# An antibody Fv against the toxin YoeB

The surface of the bacterial toxin YoeB that this antibody covered was made of strands, their neighbouring loops and a short stretch of helix. It mixed aromatic and aliphatic side chains with several acidic ones.

Target sequence: MKLPRNVFENPKIIDFLEKRNLLKQYKKSKKKLLSSEVGGLDFKEREPKKSGIYSFRINKQFRVFGFFDEQNDFIISEINNHQN

Starting design: VH: QVQLTESGPGLVAPSQSLSITCTVSGFVVTLMEDHWVRQPPGKGLEWLVVIEHDDEKYYNSALKSRLSISKDNSKSQVFLKMNSLQTDDTAMYYCARGEPMAYWGQGTTLTVSS VL: DIELTQSPATLSVTPGDSVSLSCRASQSVSQYLHWYQQKSHESPRLLIKYASNLQSGIPSRFSGSGSGTDFTLSINSVETEDFGMYFCQQGYSDPSTFGGGTKLEIK

A model of the two together, with the target as the first chain:
Amino acid sequence: MKLPRNVFENPKIIDFLEKRNLLKQYKKSKKKLLSSEVGGLDFKEREPKKSGIYSFRINKQFRVFGFFDEQNDFIISEINNHQN
Amino acid sequence: QVQLTESGPGLVAPSQSLSITCTVSGFVVTLMEDHWVRQPPGKGLEWLVVIEHDDEKYYNSALKSRLSISKDNSKSQVFLKMNSLQTDDTAMYYCARGEPMAYWGQGTTLTVSS
Amino acid sequence: DIELTQSPATLSVTPGDSVSLSCRASQSVSQYLHWYQQKSHESPRLLIKYASNLQSGIPSRFSGSGSGTDFTLSINSVETEDFGMYFCQQGYSDPSTFGGGTKLEIK
């Protein structure tokens, strides 16, 4: 399992999370990911194969999506409220 | 290995349009944004425009009416168009990928002269 | 638009000196402030991301600090290859903007 060195977010993701009172839930999931405690996150690479796009759950409704850069930092670029 | 390569016309006359292509190789992640940045001779960097992974576009406020950006993901290409060129549009034009911009092309020079 | 003001415009030093370059934003950019180096006839190169995070392959004598509006790039013991232009860039708010640059030159 590929795990990130650091996690960074597009500012629009932070704005989205704040406006919906999701920032605390996101920070909890982010902390789990950075400590390799991935239970309940459903951290995985999304289709298609070798997309390079990974996602993890912040609650029942929301997932964040991102990719790893060459330094193994995870860059979160999208958030989706669709249940998967 | 990610590589970005700009190609453009080099020399154009005032009032004409610029078209520059950035070709990206060695990387397939679709969540990264692409920027155009220019640098007039002996001057600093000027950010022009970004196209995000979801096709949202944001423009330099002073140049918005003259700029457009598009991409063709099947060819890994990003396109810049600038209309109504003037001599002060003379610059090196770079494409860059990511935020922060970790990947830069070598640049292509545009000279706007009669 | 968020304006970034870099100072000084030119910094003349002897190799071995330690220096600090300033970038001040007209409004908060949180930690979304990045530093680039540009040597003569080269493309910019990312040095520091998110105010303080050293990019891979960049010597440890480079460091960044600050958040919000006031940011500093520090070079501990300048080497001859460090001379060139340094730019800050904010990725917090669209449109993105660059500072005017600081030229680091040999005294």

Every structure and outcome here came from computation, and none from experiment. Binder residues carry H: or L: for the heavy or light chain, while target residues have no prefix. Numbering runs sequentially along each chain. Each mutant was made from, and compared with, the working design, meaning the best one so far.

## The acidic patch, the strand face and Lys12

The mutant L:K49Y/L:N53Y scored far below the starting design and could not be placed reliably on the target. L:Lys49, a framework residue, had formed salt bridges with Asp69 and Asp73 and a hydrogen bond with Gln71, despite lying near the like-charged Arg5. L:Asn53, in CDR-L2, had rested on Phe8. Tyrosine cannot replace a salt bridge, but this pair alone did not reveal which mutation was costly.

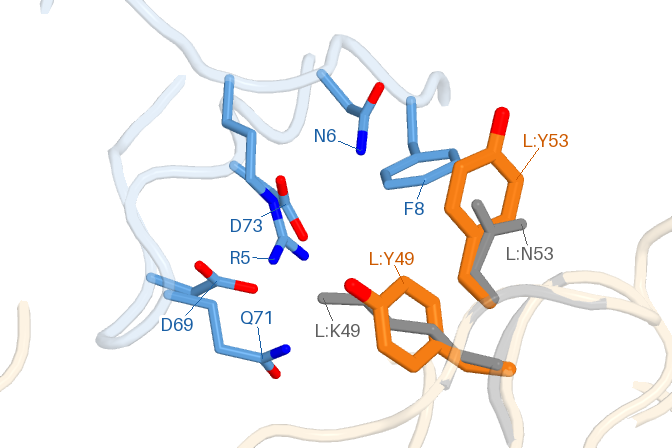
L:K49Y/L:N53Y laid onto the earlier pose near Phe8, Asp69, Gln71 and Asp73, with old side chains in gray, new ones in orange and target residues in blue. These views use one predicted model apiece and draw its polar contacts as dashes; the text goes by what most predictions agree on, which may be fewer bonds.

With H:L31R, the modelled interface deteriorated sharply and its geometry became uncertain. H:Leu31, in CDR-H1, had lain against Ile53, Gly66, Phe67 and Ser77. This largely nonpolar patch was probably a poor place to bury a long, charged side chain.

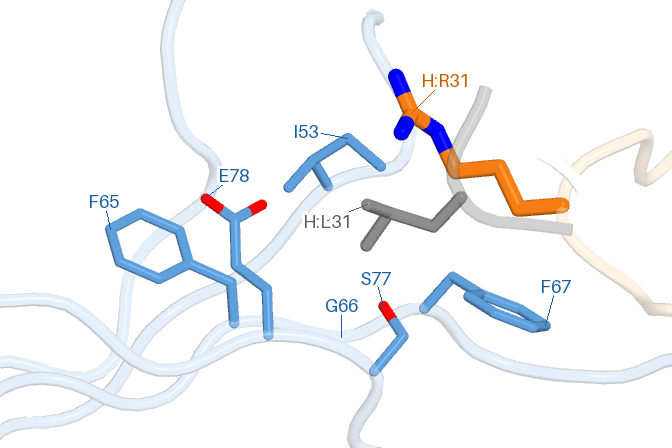
H:L31R beside Ile53, Gly66, Phe67 and Ser77.

H:E52L, in CDR-H2, scored about level with the starting design and was not kept. The glutamate had formed a salt bridge with Lys12, which the leucine only grazed. The bridge therefore seemed to contribute little, as is common for ion pairs exposed to water.

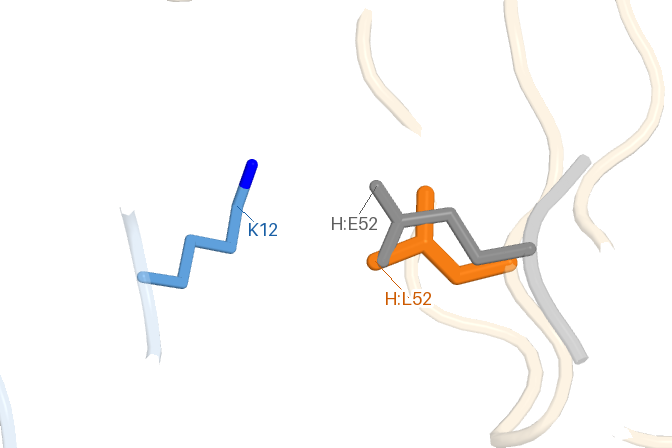
H:E52L beside Lys12.

The double mutant H:M32F/H:E52W scored below the starting design, with no dependable binding mode. H:Met32, in CDR-H1, had touched Phe67, and H:Glu52 had paired with Lys12. Since losing that pairing had been harmless, the bulk of one or both new rings was the likelier problem.

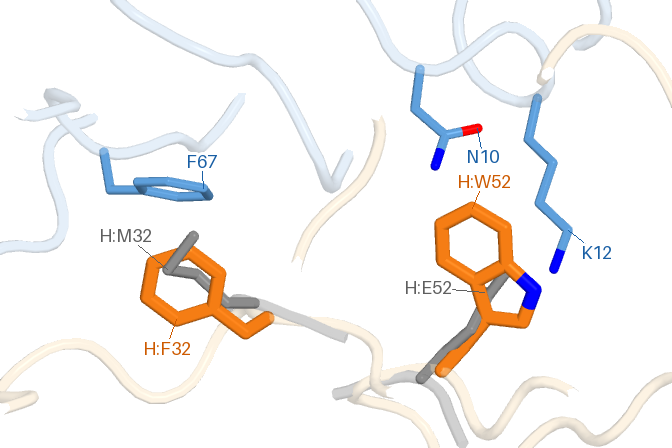
H:M32F/H:E52W with Asn10, Lys12 and Phe67.

H:L31V made the modelled interface deteriorate severely, leaving no trustworthy pose. Valine is hydrophobic like leucine, but it is shorter and branches nearer the backbone, so it may have failed to span the patch from Ile53 to Ser77. Together with the arginine result, this suggested that the site selected for shape as well as nonpolar character.

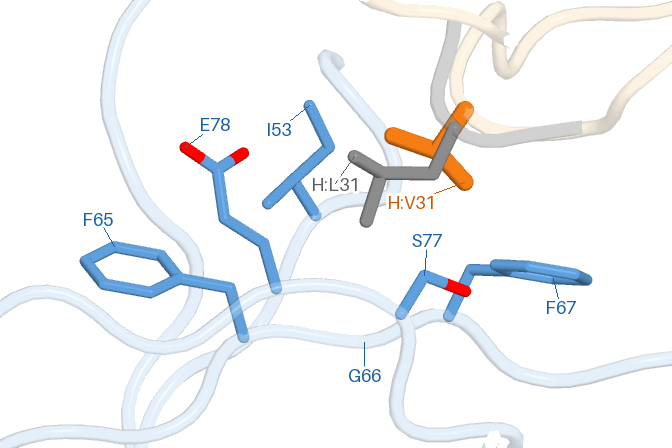
H:L31V laid onto the earlier pose, near Ile53, Gly66, Phe67 and Ser77.

## Phe8, Pro11 and Glu70

L:N53L scored far below the starting design, and the antibody had no settled position. The asparagine had lain against Phe8, which might seem a natural partner for leucine. The contacts did not explain the loss, though a branched aliphatic group may have fitted less well than a flat side chain with a polar tip.

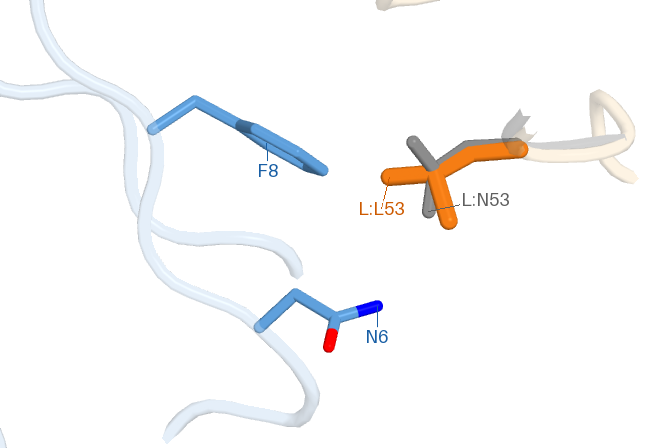
L:N53L laid onto the earlier pose, near Asn6 and Phe8.

A steep deterioration of the modelled interface came with H:V28L/L:Y32F, whose pose was unreliable. H:Val28, in CDR-H1, had made no consistent target contact. L:Tyr32, in CDR-L1, had leaned on Glu9 and Pro11 and hydrogen-bonded to the Glu9 backbone. Loss of its hydroxyl was a plausible cause, but neither mutation was tested alone.

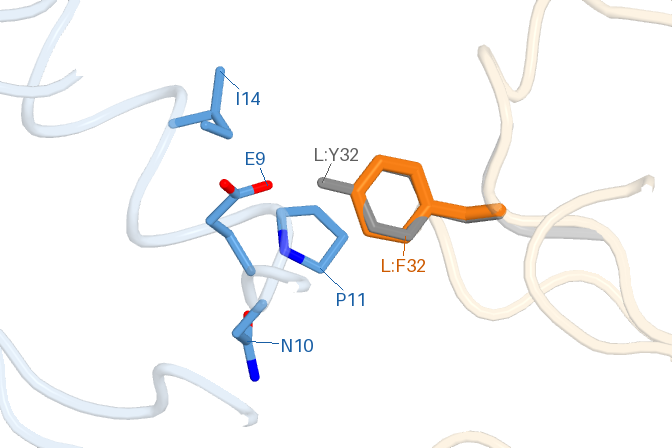
L:Y32F laid onto the earlier pose, near Glu9 and Pro11.

For H:Y103H, in CDR-H3, the modelled interface was essentially unchanged. The tyrosine's hydrogen bond to Glu70 gave way to simple packing by histidine. Elsewhere, Lys12 gained a hydrogen bond from H:Tyr58 and a salt bridge with L:Asp94, which may have offset the loss. The tyrosine stayed.

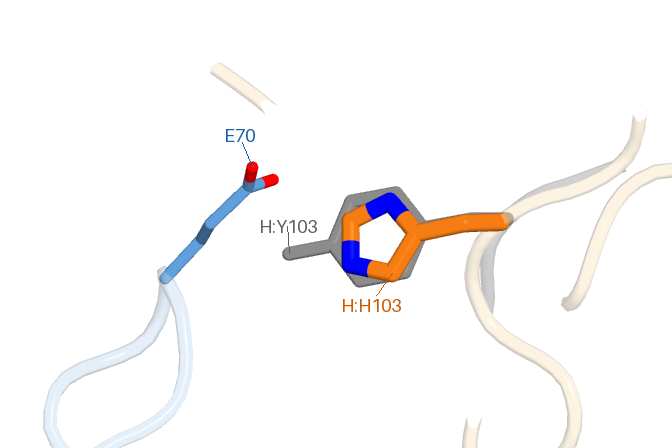
H:Y103H beside Glu70.

L:N53Y on its own scored above the starting design and became the working design. Where asparagine had touched only Phe8, tyrosine lay against both Asn6 and Phe8. Its broad, flat ring probably covered this strand in a way leucine could not. The result also pointed to L:K49Y as the damaging half of the first mutant.

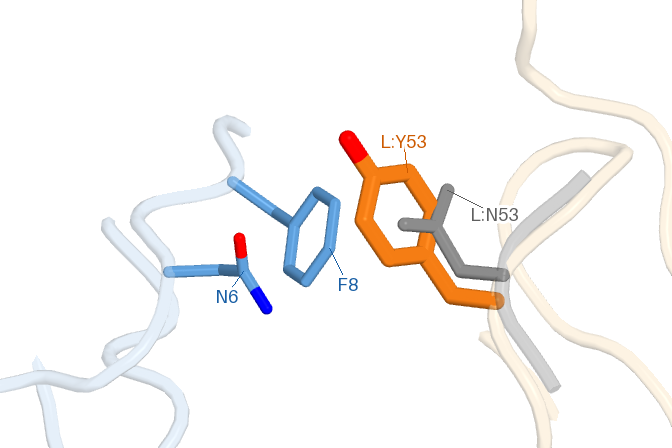
L:N53Y beside Asn6 and Phe8.

The mutant L:Y53N/L:G91S scored far below the working design and lacked a credible pose. It removed the ring from Asn6 and Phe8 and added a side chain in CDR-L3, where L:Gly91 had just brushed Pro11. The reversion alone would merely have restored the starting design, so serine may have added crowding or backbone strain.

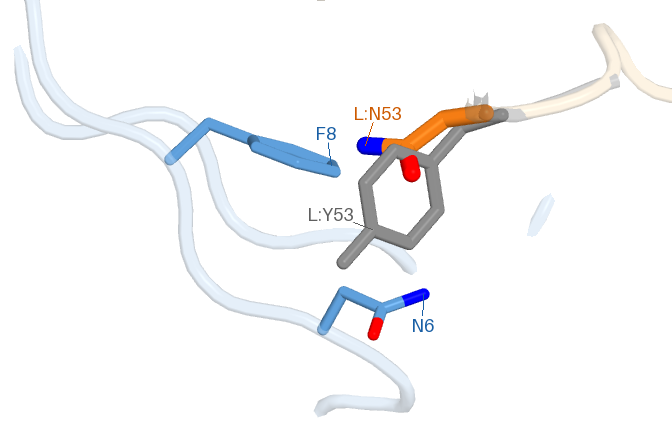
L:Y53N laid onto the earlier pose, near Asn6 and Phe8.

L:Y92F, also in CDR-L3, left the modelled interface about where it was and was set aside. Phenylalanine sat against Pro11 just as tyrosine had. Aromatic rings pack well on proline, and here the hydroxyl appeared dispensable.

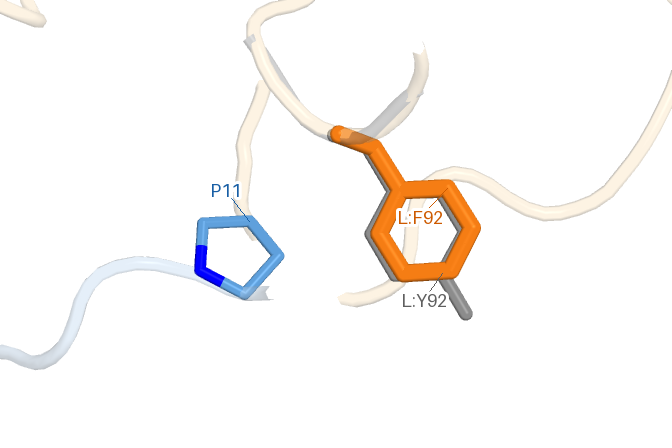
L:Y92F beside Pro11.

## Around Phe67 and the helix

With H:G98L, the modelled interface improved, and the mutation joined the working design. The glycine in CDR-H3 had made no lasting contact, whereas leucine reached Phe67. H:Val29 also gained packing on Ile53, and H:His53 on Ser77. Adding nonpolar surface beside Phe67 apparently helped the heavy chain settle onto the strands.

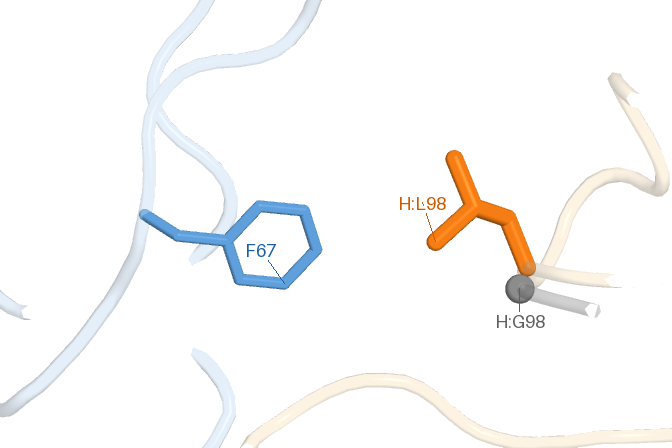
H:G98L beside Phe67.

H:V29Q/L:L54G scored below the working design. In CDR-H1, valine had touched Ile53 and Phe67, while glutamine kept Phe67 but exchanged Ile53 for Gly52. In CDR-L2, the backbone hydrogen bond from position 54 to Gln71 survived the change to glycine. Poorer hydrophobic packing or a looser loop could each have been responsible.

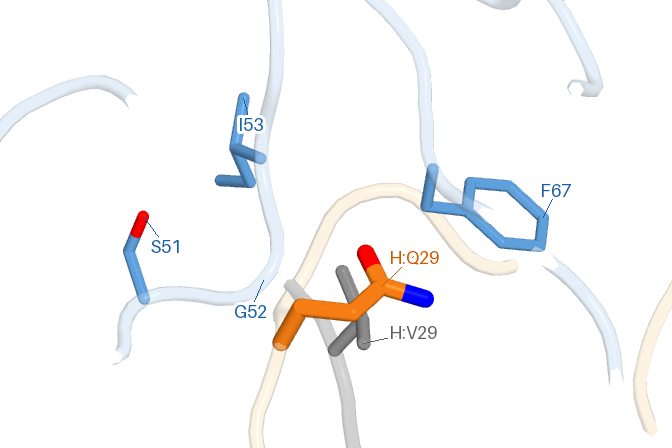
H:V29Q with Gly52, Ile53 and Phe67.

The modelled interface deteriorated greatly with L:Y32W/L:G91N, and no convincing pose emerged. Tryptophan removed the hydroxyl suited to bonding with the Glu9 backbone and put a larger ring by Pro11. Asparagine added bulk where glycine had only skimmed that proline. Both positions had now appeared twice in poor mutants, though never in isolation.

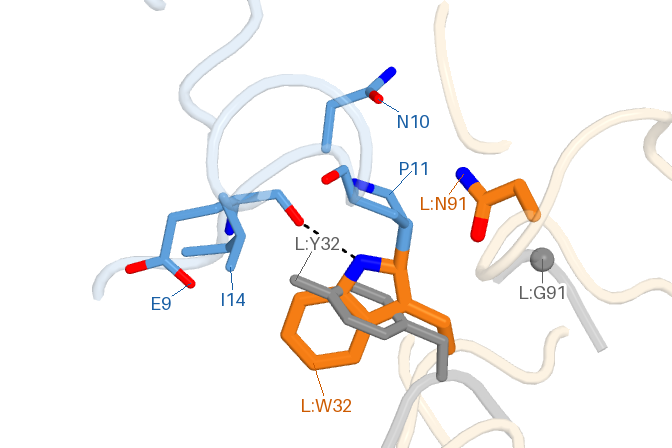
L:Y32W/L:G91N with Glu9, Asn10, Pro11 and Ile14.

H:M32V scored roughly the same as the working design and was not adopted. Valine lost the methionine's steady contact with Phe67, and H:Val29 lost its packing on Ile53. Neither contact seemed essential, perhaps because other side chains still covered Phe67.

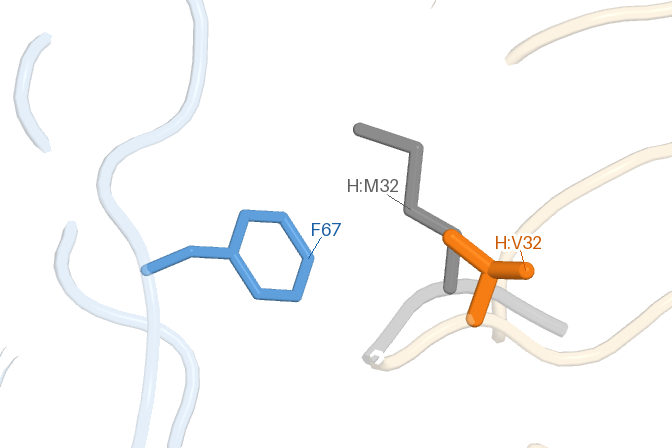
H:M32V near Phe67.

## Lys12 and the Glu70 loop

H:E52R/H:A102R scored above the working design, and both mutations were carried forward. H:Arg52 replaced the salt bridge to Lys12 with a nearby like charge. In CDR-H3, where alanine had made no regular contact, H:Arg102 formed a salt bridge with Glu70, and L:Gln55 gained a hydrogen bond to the same residue. The new bonds to Glu70 were the likelier source of the gain, although the pair was never separated.

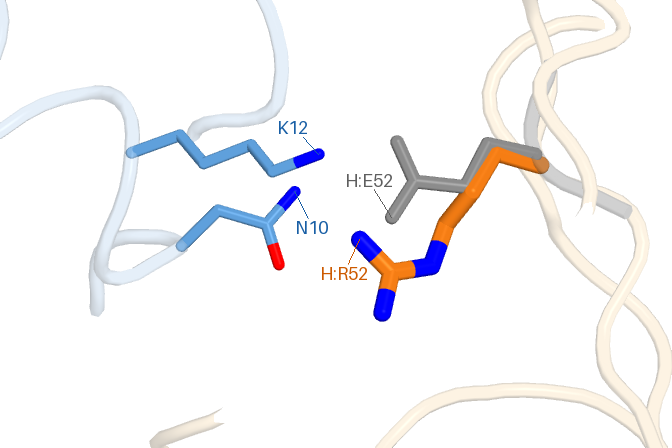
H:E52R beside Asn10 and Lys12.

The modelled interface improved with H:L98P/L:S56R, which became the working design. Proline kept the leucine's contact with Phe67 and may have stiffened CDR-H3. In CDR-L2, serine had simply touched Gln71. L:Arg56 kept that contact, hydrogen-bonded to the Glu70 backbone and made a backbone hydrogen bond with Gln71. A long hydrogen-bond donor suits this acidic loop, but either mutation could have supplied the benefit.

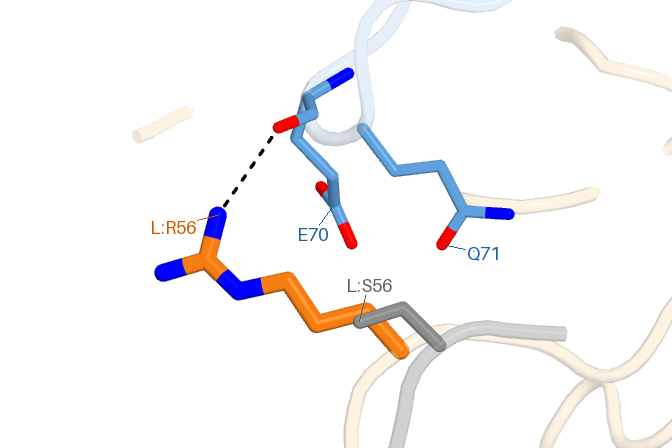
L:S56R beside Glu70 and Gln71.

## The assembled interface

That mutant was the best design overall. It differed from the start by H:E52R/H:G98P/H:A102R/L:N53Y/L:S56R, scored far above it and had a confidently predicted interface.

Final design: VH: QVQLTESGPGLVAPSQSLSITCTVSGFVVTLMEDHWVRQPPGKGLEWLVVIRHDDEKYYNSALKSRLSISKDNSKSQVFLKMNSLQTDDTAMYYCARPEPMRYWGQGTTLTVSS VL: DIELTQSPATLSVTPGDSVSLSCRASQSVSQYLHWYQQKSHESPRLLIKYASYLQRGIPSRFSGSGSGTDFTLSINSVETEDFGMYFCQQGYSDPSTFGGGTKLEIK

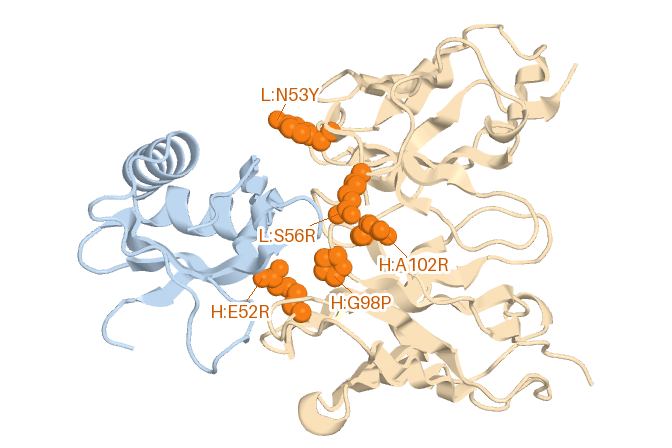
The whole final complex, with the target in pale blue, the binder in pale orange and side chains that differ from the start as orange spheres.

## What YoeB wants from a binder

On the strand face, the predictions favored nonpolar cover for Ile53 and Phe67. H:Leu31 was central, tolerating neither arginine nor valine. Leucine or proline at H:98 added contact with Phe67, supported by H:Val29 and the more dispensable H:Met32.

Along Asn6 to Pro11, they favored aromatic rings: tyrosine rather than leucine at L:53, and tyrosine or phenylalanine at L:92. Keeping L:Tyr32 for its bond to the Glu9 backbone, and glycine at L:91, looked prudent, though that evidence came from paired mutations.

From Asp69 to Asp73, the predictions favored positive charges and hydrogen-bond donors. L:Lys49 paired with the aspartates, while H:Arg102 and L:Arg56, each introduced alongside another mutation, engaged Glu70 and Gln71. A salt bridge from H:52 to Lys12 was optional, and in the final model L:Asp94 partnered that lysine instead.

The changes to avoid, by these predictions, were charging or shortening H:Leu31, trading L:Lys49 for tyrosine, placing large rings at H:32 and H:52 together, and disturbing L:Tyr32 or L:Gly91 beside Pro11.